A phenylalanine on one helix of the target, a MarR family protein from Coprococcus, lay where all three binding loops of a nanobody met. The structures and binding effects described here all came from computational prediction, and none from a laboratory test.

Target sequence: MNITDLLVLMQRIGKMHEQMLKELCRQYDLSLIEAKIIAFLHNNPTKDTAGDIVELRMLSKGNVSQAVDLLCQKGLLSKTADQTDRRKTHLSLLPSCENVTGAIDTFQSAFYHNLFDGFSLEEFQMFASLNERLASNVATIYHKGDY

Starting nanobody: QVQLVESGGGPVEAGGSLRLSCAASGRTGSIILMAWFRQAPGKEREFLSVLLDFNGATSIADSVKGRFTMSRDPAKITVYLQMNGLKPEDTAVYYCAATTTFTSKSYSDPEAYNDWGQGTQVTVSS

Predicted starting complex, target first:
């Protein structure tokens, strides 16, 4: 496996996840970025600011801001100002999202089932351990400011 | 974020059987692993079994292999521990645990799990 194979695999996994989200978008009349925001907040309850979404999903700040406003208008999302830093706004999924987040859980379970078909419990644990080591190395590079 | 409630414990004679249940509620769709542990008086928590949610694969600790079996219901929100051939040494509080995250910690390490039940007592008399 050369570096091209590795990068293409990562891109194809991301594309496969994106196709899953497009089905959700069709079912619930959401844009792709709206679905990405809902999924992010659902999957990452401790990361609840627009800044977190922009940083971790590598999405455009303007597009995230616009989608947040649309989700609020749809009654799916609420904003709360941070108590110590008034420039930060916390985002919360509202109960009206429960059908959407339930569907996200179903799709993610199917995604994992398909992606890790034939993996033993030990093989999955090894993958999780190695993936965490890679994530740590990437975070170290970003912390140093080399990028 | 996941609530777990164990049931089915109680007194049992040596050689007998019990079936423990763990009902999950809350954000159950995010569960990756569910596991059974036990803690005898004066001992640390001991790993017994684990189930990988999305494909149903299980692993059983060698100390109870052949006697204990882990399974789940069709709705995937309740897991079971079938315990056969019980011995006085199996007397312990039995805990259900779950995690929603990938982790580098072994599935046999209690620190791999972020949600725990309150436990159910199993007492095996001779």
């Amino acid at each position: 496996m050369n570096i091209t194979d590795l990068l293409v695999l990562m891109q194809r996994i991301g594309k496969m996840h994106e196709q899953m989200l497009k089905e959700l978008c069709r079912q619930y009349d959401l844009s792709l970025i709206e679905a990405k925001i809902i999924a992010f907040l659902h999957n990452n309850p401790t990361k609840d600011t627009a800044g977190d979404i922009v940083e971790l999903r590598m999405l455009s700040k303007g597009n995230v801001s616009q989608a947040v406003d649309l989700l609020c208008q749809k009654g799916l999302l609420s904003k709360t100002a941070d108590q110590t830093d008034r420039r930060k706004t916390h985002l919360s999924l509202l109960p009206s999202c429960e059908n959407v987040t339930g569907a996200i859980d179903t799709f993610q379970s199917a995604f994992y089932h398909n992606l890790f078909d034939g993996f033993s419990l030990e093989e999955f644990q090894m993958f999780a351990s190695l993936n965490e080591r890679l994530a740590s190395n990437v975070a170290t590079i970003y912390h140093k400011g080399d990028y | 974020q996941v609530q777990l409630v164990e049931s089915g414990g109680g007194p049992v004679e040596a050689g007998g059987s019990l079936r423990l249940s763990c009902a999950a509620s809350g954000r159950t769709g995010s569960i990756i692993l569910m596991a059974w542990f036990r803690q005898a008086p004066g001992k640390e928590r001991e790993f017994l079994s684990v189930l990988l949610d999305f494909n149903g694969a299980t692993s059983i600790a060698d100390s109870v292999k052949g006697r204990f079996t882990m399974s789940r219901d069709p709705a995937k929100i309740t897991v079971y521990l079938q315990m056969n051939g019980l011995k006085p040494e199996d007397t312990a509080v039995y805990y259900c645990a779950a995690t929603t995250t990938f982790t580098s910690k072994s599935y046999s390490d209690p620190e791999a799990y972020n949600d725990w039940g309150q436990g159910t007592q199993v007492t095996v008399s001779s």

That residue was Phe124, counting sequentially along each chain rather than by an antibody scheme. Against it lay the binder's Ile32 from CDR1, Leu52 and Phe54 from CDR2, and Phe102 from CDR3. The target's Tyr112, Phe116 and Leu121 extended this hydrophobic patch, which had a polar border. Each round mutated the reference, meaning the best binder so far.

The first round combined T103G and S108R in CDR3. The backbone of Thr103 had hydrogen-bonded to the target's Gln125, while Ser108 had no lasting contact. Predicted binding improved, and the variant became the reference. Gly103 kept the backbone bond and Arg108 found no steady partner, so the contacts did not explain the gain or show which mutation caused it.

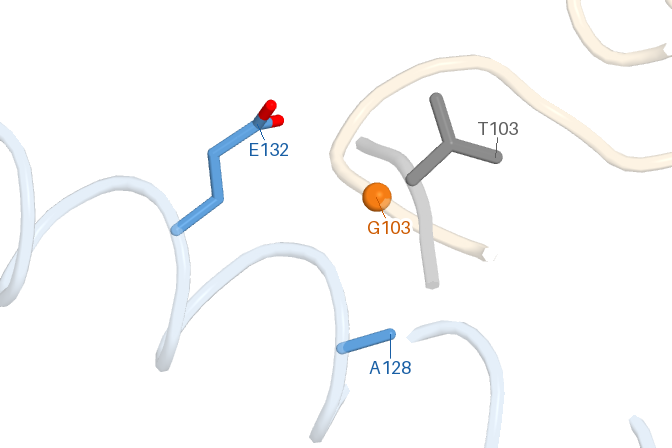
T103G beside target Ala128 and Glu132, with the old side chain in gray, the new in orange and the target's residues in blue. Each close-up shows one of several predicted models, with close polar atoms joined by dashes; a bond that most other predictions lack is treated as absent in the text.

Round two made S30A in CDR1, where the serine had grazed the target's His42, Asn43 and Asp105. With it applied, binding was predicted to be maintained, and the reference stood. Ala30 only brushed Asp105, while the binder's Arg27 gained a salt bridge to that aspartate and a hydrogen bond to target Asn43. Such polar pairings may barely repay the cost of displacing water.

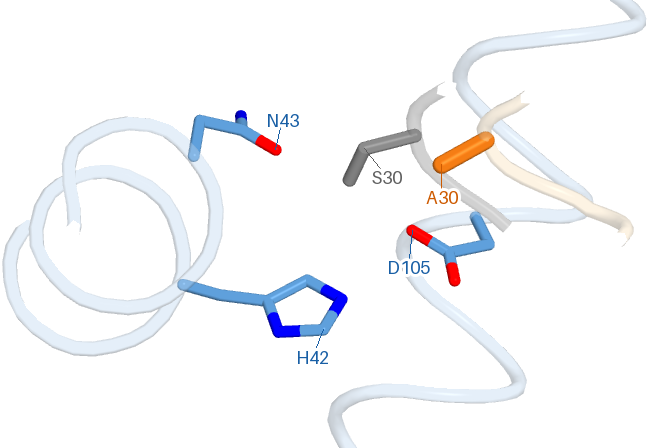
S30A beside target His42, Asn43 and Asp105.

Round three paired R27L in CDR1 with G103S in CDR3. Arg27 had hydrogen-bonded to the target's His42, and the Gly103 backbone to its Gln125. The modelled interface was less stable, and the pair was dropped. Leu27 rested against His42 without a hydrogen bond, and Ser103 kept the backbone bond. Either the lost polar contact or a less flexible CDR3 could have been responsible.

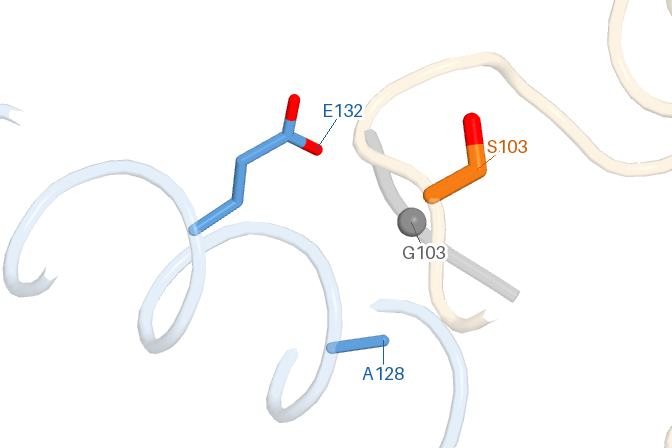
G103S beside target Ala128 and Glu132.

Round four introduced L52K in CDR2 and F102L in CDR3. Leu52 had lain against the target's Leu121 and Phe124, and Phe102 against its Phe124 and Gln125. Predicted binding suffered severely, and neither mutation was kept. The binder could no longer be placed reliably. Burying a charged lysine in a hydrophobic patch was a likely cause, although the smaller side chain at 102 may have contributed.

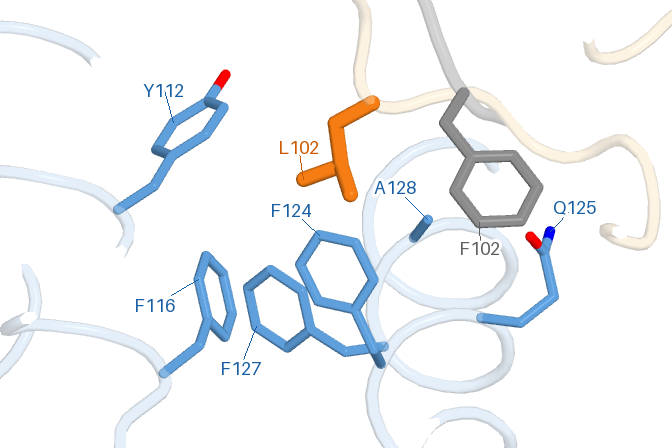
F102L among target Tyr112, Phe116, Phe124, Gln125, Phe127 and Ala128.

Round five made S106Y at a CDR3 serine that had only skimmed the target's Gln125. With the tyrosine in place, expected binding stayed about level, and the reference was retained. Tyr106 leaned on Gln125, and the binder's Phe54 regained a contact with target His113 that had lapsed in the first round. The added surface apparently counted for little.

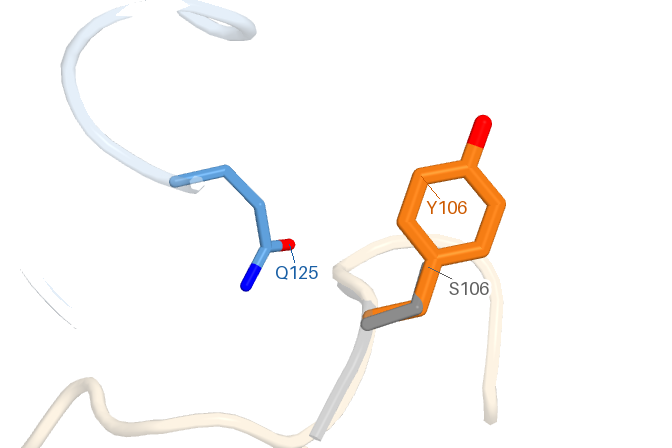
S106Y beside target Gln125.

Round six combined S104G and Y107E in CDR3. Ser104 had touched the target's Ser129 and hydrogen-bonded to its Glu132. Tyr107 had covered target Leu121 and Gln125, with a hydrogen bond to Glu122 and a backbone bond to Gln125. The resulting interface was computed to be less stable, and the variant was set aside. Gly104 scarcely reached Glu132, and Glu107 kept the packing but not the hydrogen bonds. The binder's Lys105 also lost its backbone bond to Gln125. These losses, and a new carboxylate near target Glu122, offered plausible explanations.

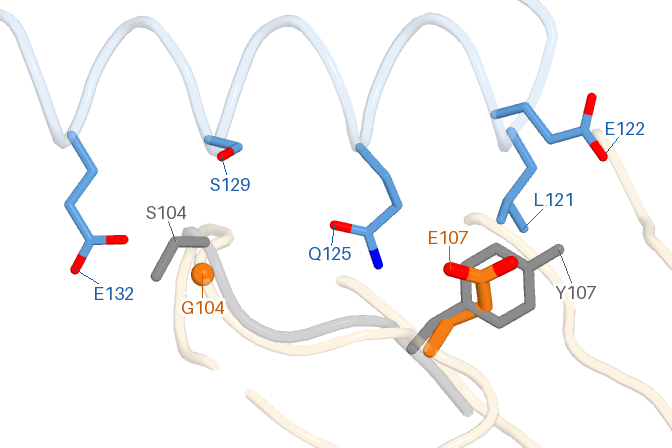
Y107E and S104G with target Leu121, Glu122, Gln125, Ser129 and Glu132.

Round seven made F54V in CDR2, where the ring had nestled among the target's Tyr112, Phe116 and Phe124. Binding suffered in the prediction, so Phe54 stayed. Val54 reached the same aromatics and made a backbone hydrogen bond to target His113, but the binder's Arg27 and Ser104 lost their hydrogen bonds. A small branched side chain probably filled this site less well than a ring.

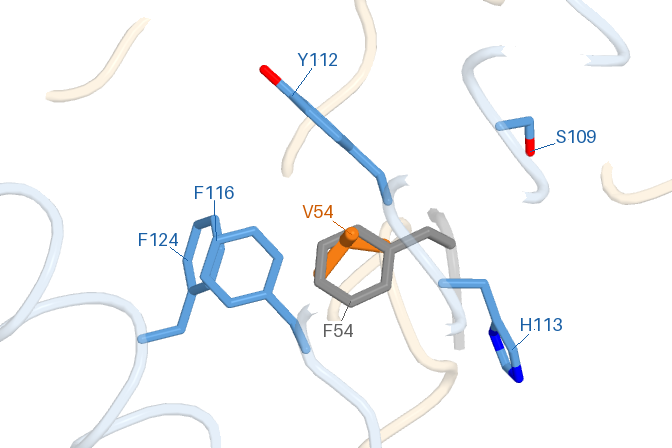
F54V among target Ser109, Tyr112, His113, Phe116 and Phe124.

Round eight made Y107Q alone, replacing the CDR3 tyrosine that spanned the target's Leu121, Glu122 and Gln125. With it applied, predicted binding was reduced, and the tyrosine was retained. Gln107 kept only the packing against Gln125, and a new hydrogen bond from the binder's Ser59 to Glu122 did not compensate. Since glutamine is neutral, the loss suggested that tyrosine's ring and hydroxyl were useful quite apart from any question of charge.

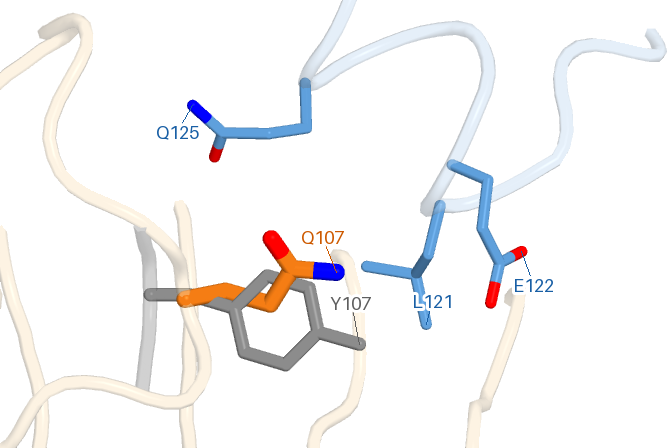
Y107Q beside target Leu121, Glu122 and Gln125.

Round nine paired V50K and S59I in CDR2. Both original residues had lightly touched the target's Leu121, and Ser59 also its Glu122. The interface was predicted to be far less stable, and both mutations were discarded. No dependable arrangement of the complex emerged. As in round four, a lysine had been placed near Leu121, which suggested that this patch disfavored charge, although the bulkier Ile59 could not be ruled out.

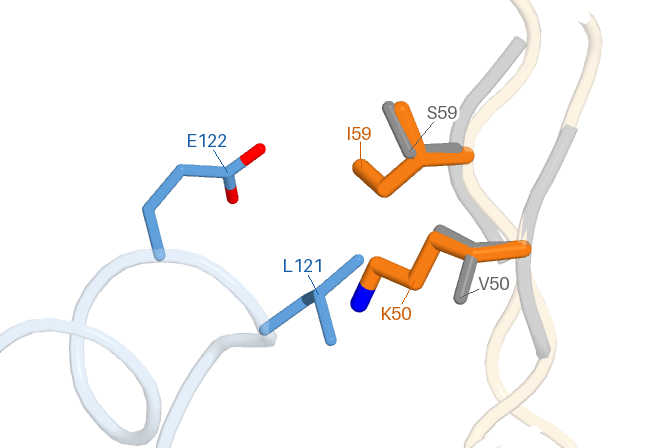
V50K and S59I laid onto the reference pose, beside target Leu121 and Glu122.

Round ten introduced G29R in CDR1 and S104K in CDR3. Gly29 had grazed the target's Asp105, while Ser104 had touched its Ser129 and hydrogen-bonded to its Glu132. Computed binding suffered, and the reference was unchanged. Arg29 lay against Asp105, which also gained a salt bridge from the binder's Arg27. Lys104 lay against Glu132 but lacked the serine's hydrogen bonds. Complementary charge may have been a poor substitute for those bonds, though the two mutations were not separated.

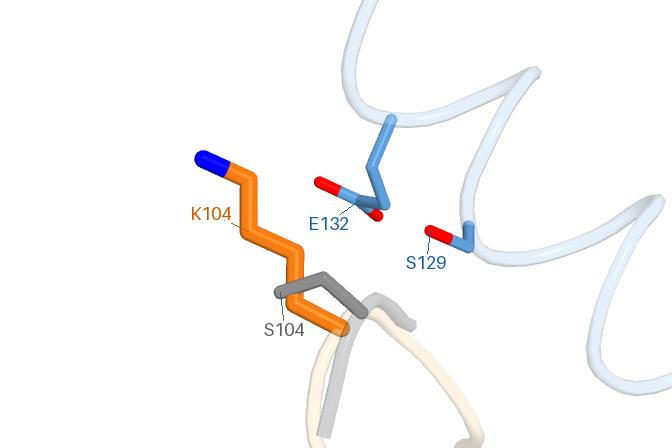
S104K beside target Ser129 and Glu132.

Round eleven combined S30D in CDR1 with F54Y in CDR2. Ser30 had brushed the target's His42, Asn43 and Asp105, and Phe54 had sat among its Tyr112, Phe116 and Phe124. With both applied, predicted binding was enhanced, and the variant became the reference. Tyr54 preserved the aromatic packing and added a backbone hydrogen bond to target His113. The binder's Asn55 gained a bond to the backbone of target Phe116, and its Ser59 settled on target Leu121, while its Arg27 lost the bond to His42. Asp30 had no steady contact, making tyrosine the likelier contributor. Both new hydrogen bonds had also appeared with Val54, so they presumably helped only alongside a ring.

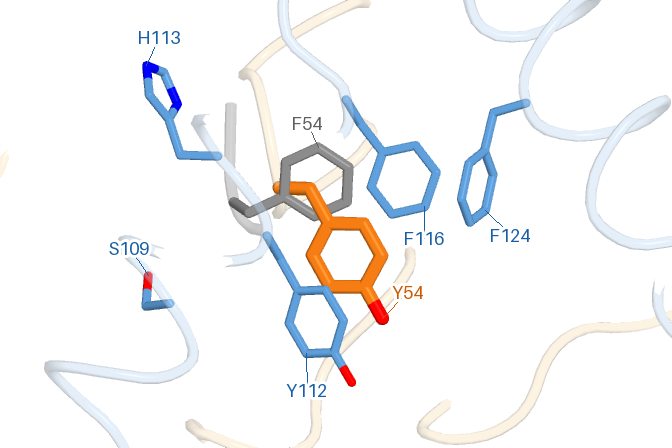
F54Y among target Ser109, Tyr112, His113, Phe116 and Phe124.

Round twelve made G29A at the CDR1 glycine that just reached the target's Asp105. The modelled interface was more stable, and the mutation joined the reference. Ala29 now rested against Asp105, with no other contact changed. Its methyl group may have filled a small gap or made the loop less floppy.

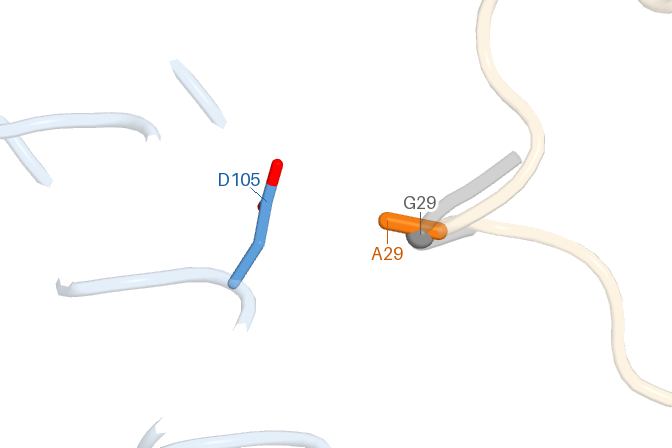
G29A beside target Asp105.

Round thirteen paired the reversion Y54F with T99N in CDR3. Tyr54 had occupied the target's aromatic cluster, while Thr99 had no lasting contact. Predicted binding suffered, and the reference stood. Phe54 kept the same packing partners and backbone bond, Asn99 stayed clear of the target, and the binder's Phe102 shifted from target Gln125 to Phe127. The contacts gave no clear cause, leaving either the missing hydroxyl or an altered CDR3 shape possible.

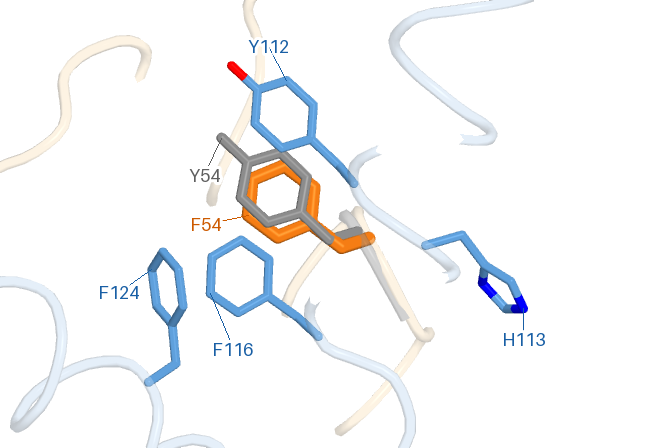
Y54F among target Tyr112, His113, Phe116 and Phe124.

Round fourteen made Y54F in that same cluster, now with R108K at a CDR3 arginine that had come to graze the target's Glu122. With these applied, expected binding was greatly reduced, and neither was carried forward. Phe54 again kept the tyrosine's contacts, and Lys108 had no steady partner. Such small changes did not account for so large a fall. The two reversions together pointed toward tyrosine at 54, although neither tested it alone.

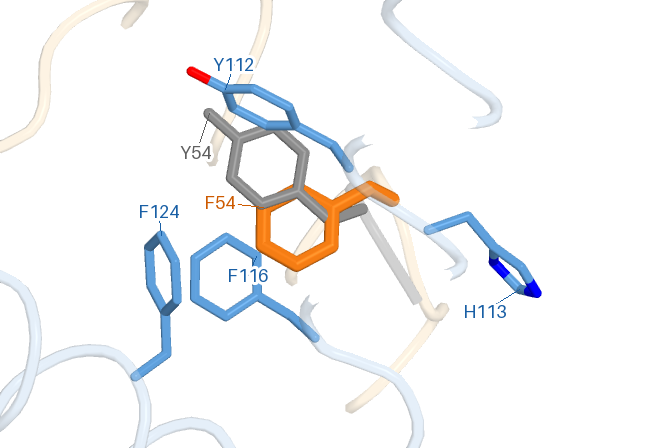
Y54F with target Tyr112, His113, Phe116 and Phe124.

Round fifteen combined G103S and Y107V in CDR3. Gly103 had lain loosely along the target's Gln125, Ala128, Ser129 and Glu132, while Tyr107 had covered its Leu121 and Gln125 and hydrogen-bonded to its Glu122. The computed interface was less stable, and the pair was dropped. Ser103 only brushed Glu132, and Val107 barely reached Gln125. Losing the tyrosine was probably enough, given round eight, though serine at 103 may have added to the cost.

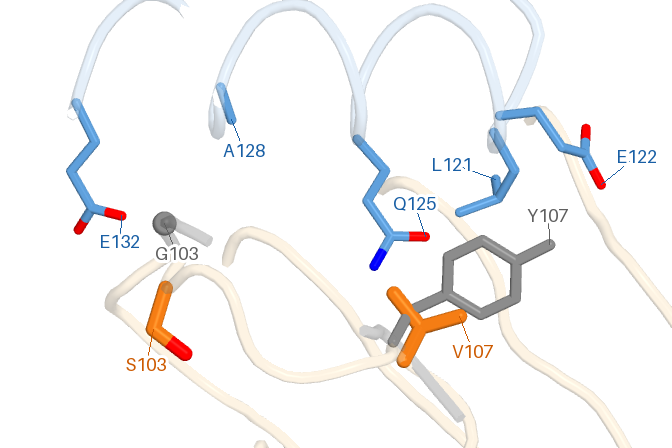
Y107V and G103S with target Leu121, Glu122, Gln125, Ala128 and Glu132.

Round sixteen introduced A29P in CDR1 and S106L in CDR3. Ala29 had rested on the target's Asp105, and Ser106 had skimmed its Gln125. Predicted binding was essentially unaffected, so the reference remained. Pro29 and Leu106 reproduced those contacts, consistent with a compact nonpolar residue sufficing at 29 and with position 106 being permissive.

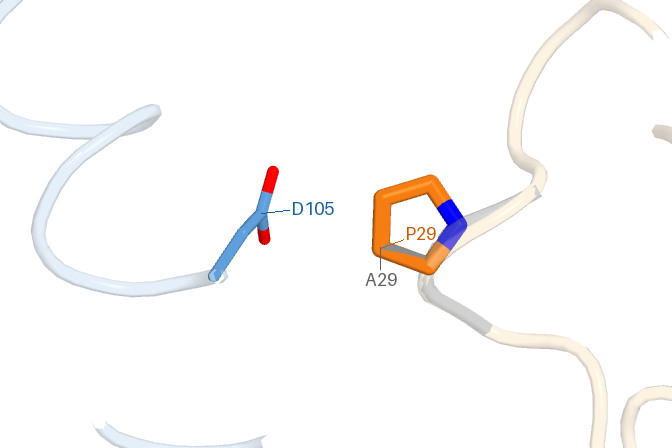
A29P beside target Asp105.

The best design overall was the reference from round twelve, carrying G29A, S30D, F54Y, T103G and S108R. It was predicted to bind far better than the starting nanobody, through a confidently modelled interface.

Final nanobody: QVQLVESGGGPVEAGGSLRLSCAASGRTADIILMAWFRQAPGKEREFLSVLLDYNGATSIADSVKGRFTMSRDPAKITVYLQMNGLKPEDTAVYYCAATTTFGSKSYRDPEAYNDWGQGTQVTVSS

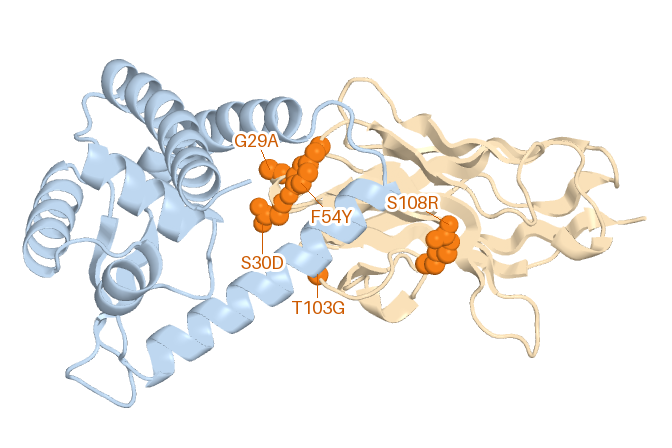
The final complex, with the target in pale blue, the binder in pale orange and the side chains that differ from the start as orange spheres.

The predictions favored a binder that covered the target's Leu121 and Phe124 with hydrophobic side chains, here Ile32, Val50, Leu52 and Phe102. They favored an aromatic ring at binder position 54, probably best as tyrosine, against target Tyr112, Phe116 and Phe124, with the neighboring Asn55 bonding to the target's backbone. At the polar border, they preferred the binder's Tyr107 across target Leu121, Glu122 and Gln125, and a compact residue such as alanine at 29 against target Asp105. Support for the binder's Ser104, hydrogen-bonded to target Glu132, and for its Arg27, Gly103 and Arg108 came only from paired mutations, while positions 30 and 106 appeared tolerant. The changes to avoid were removing the ring at 54 or 107 and, most likely, putting lysine at 50 or 52 against the hydrophobic patch.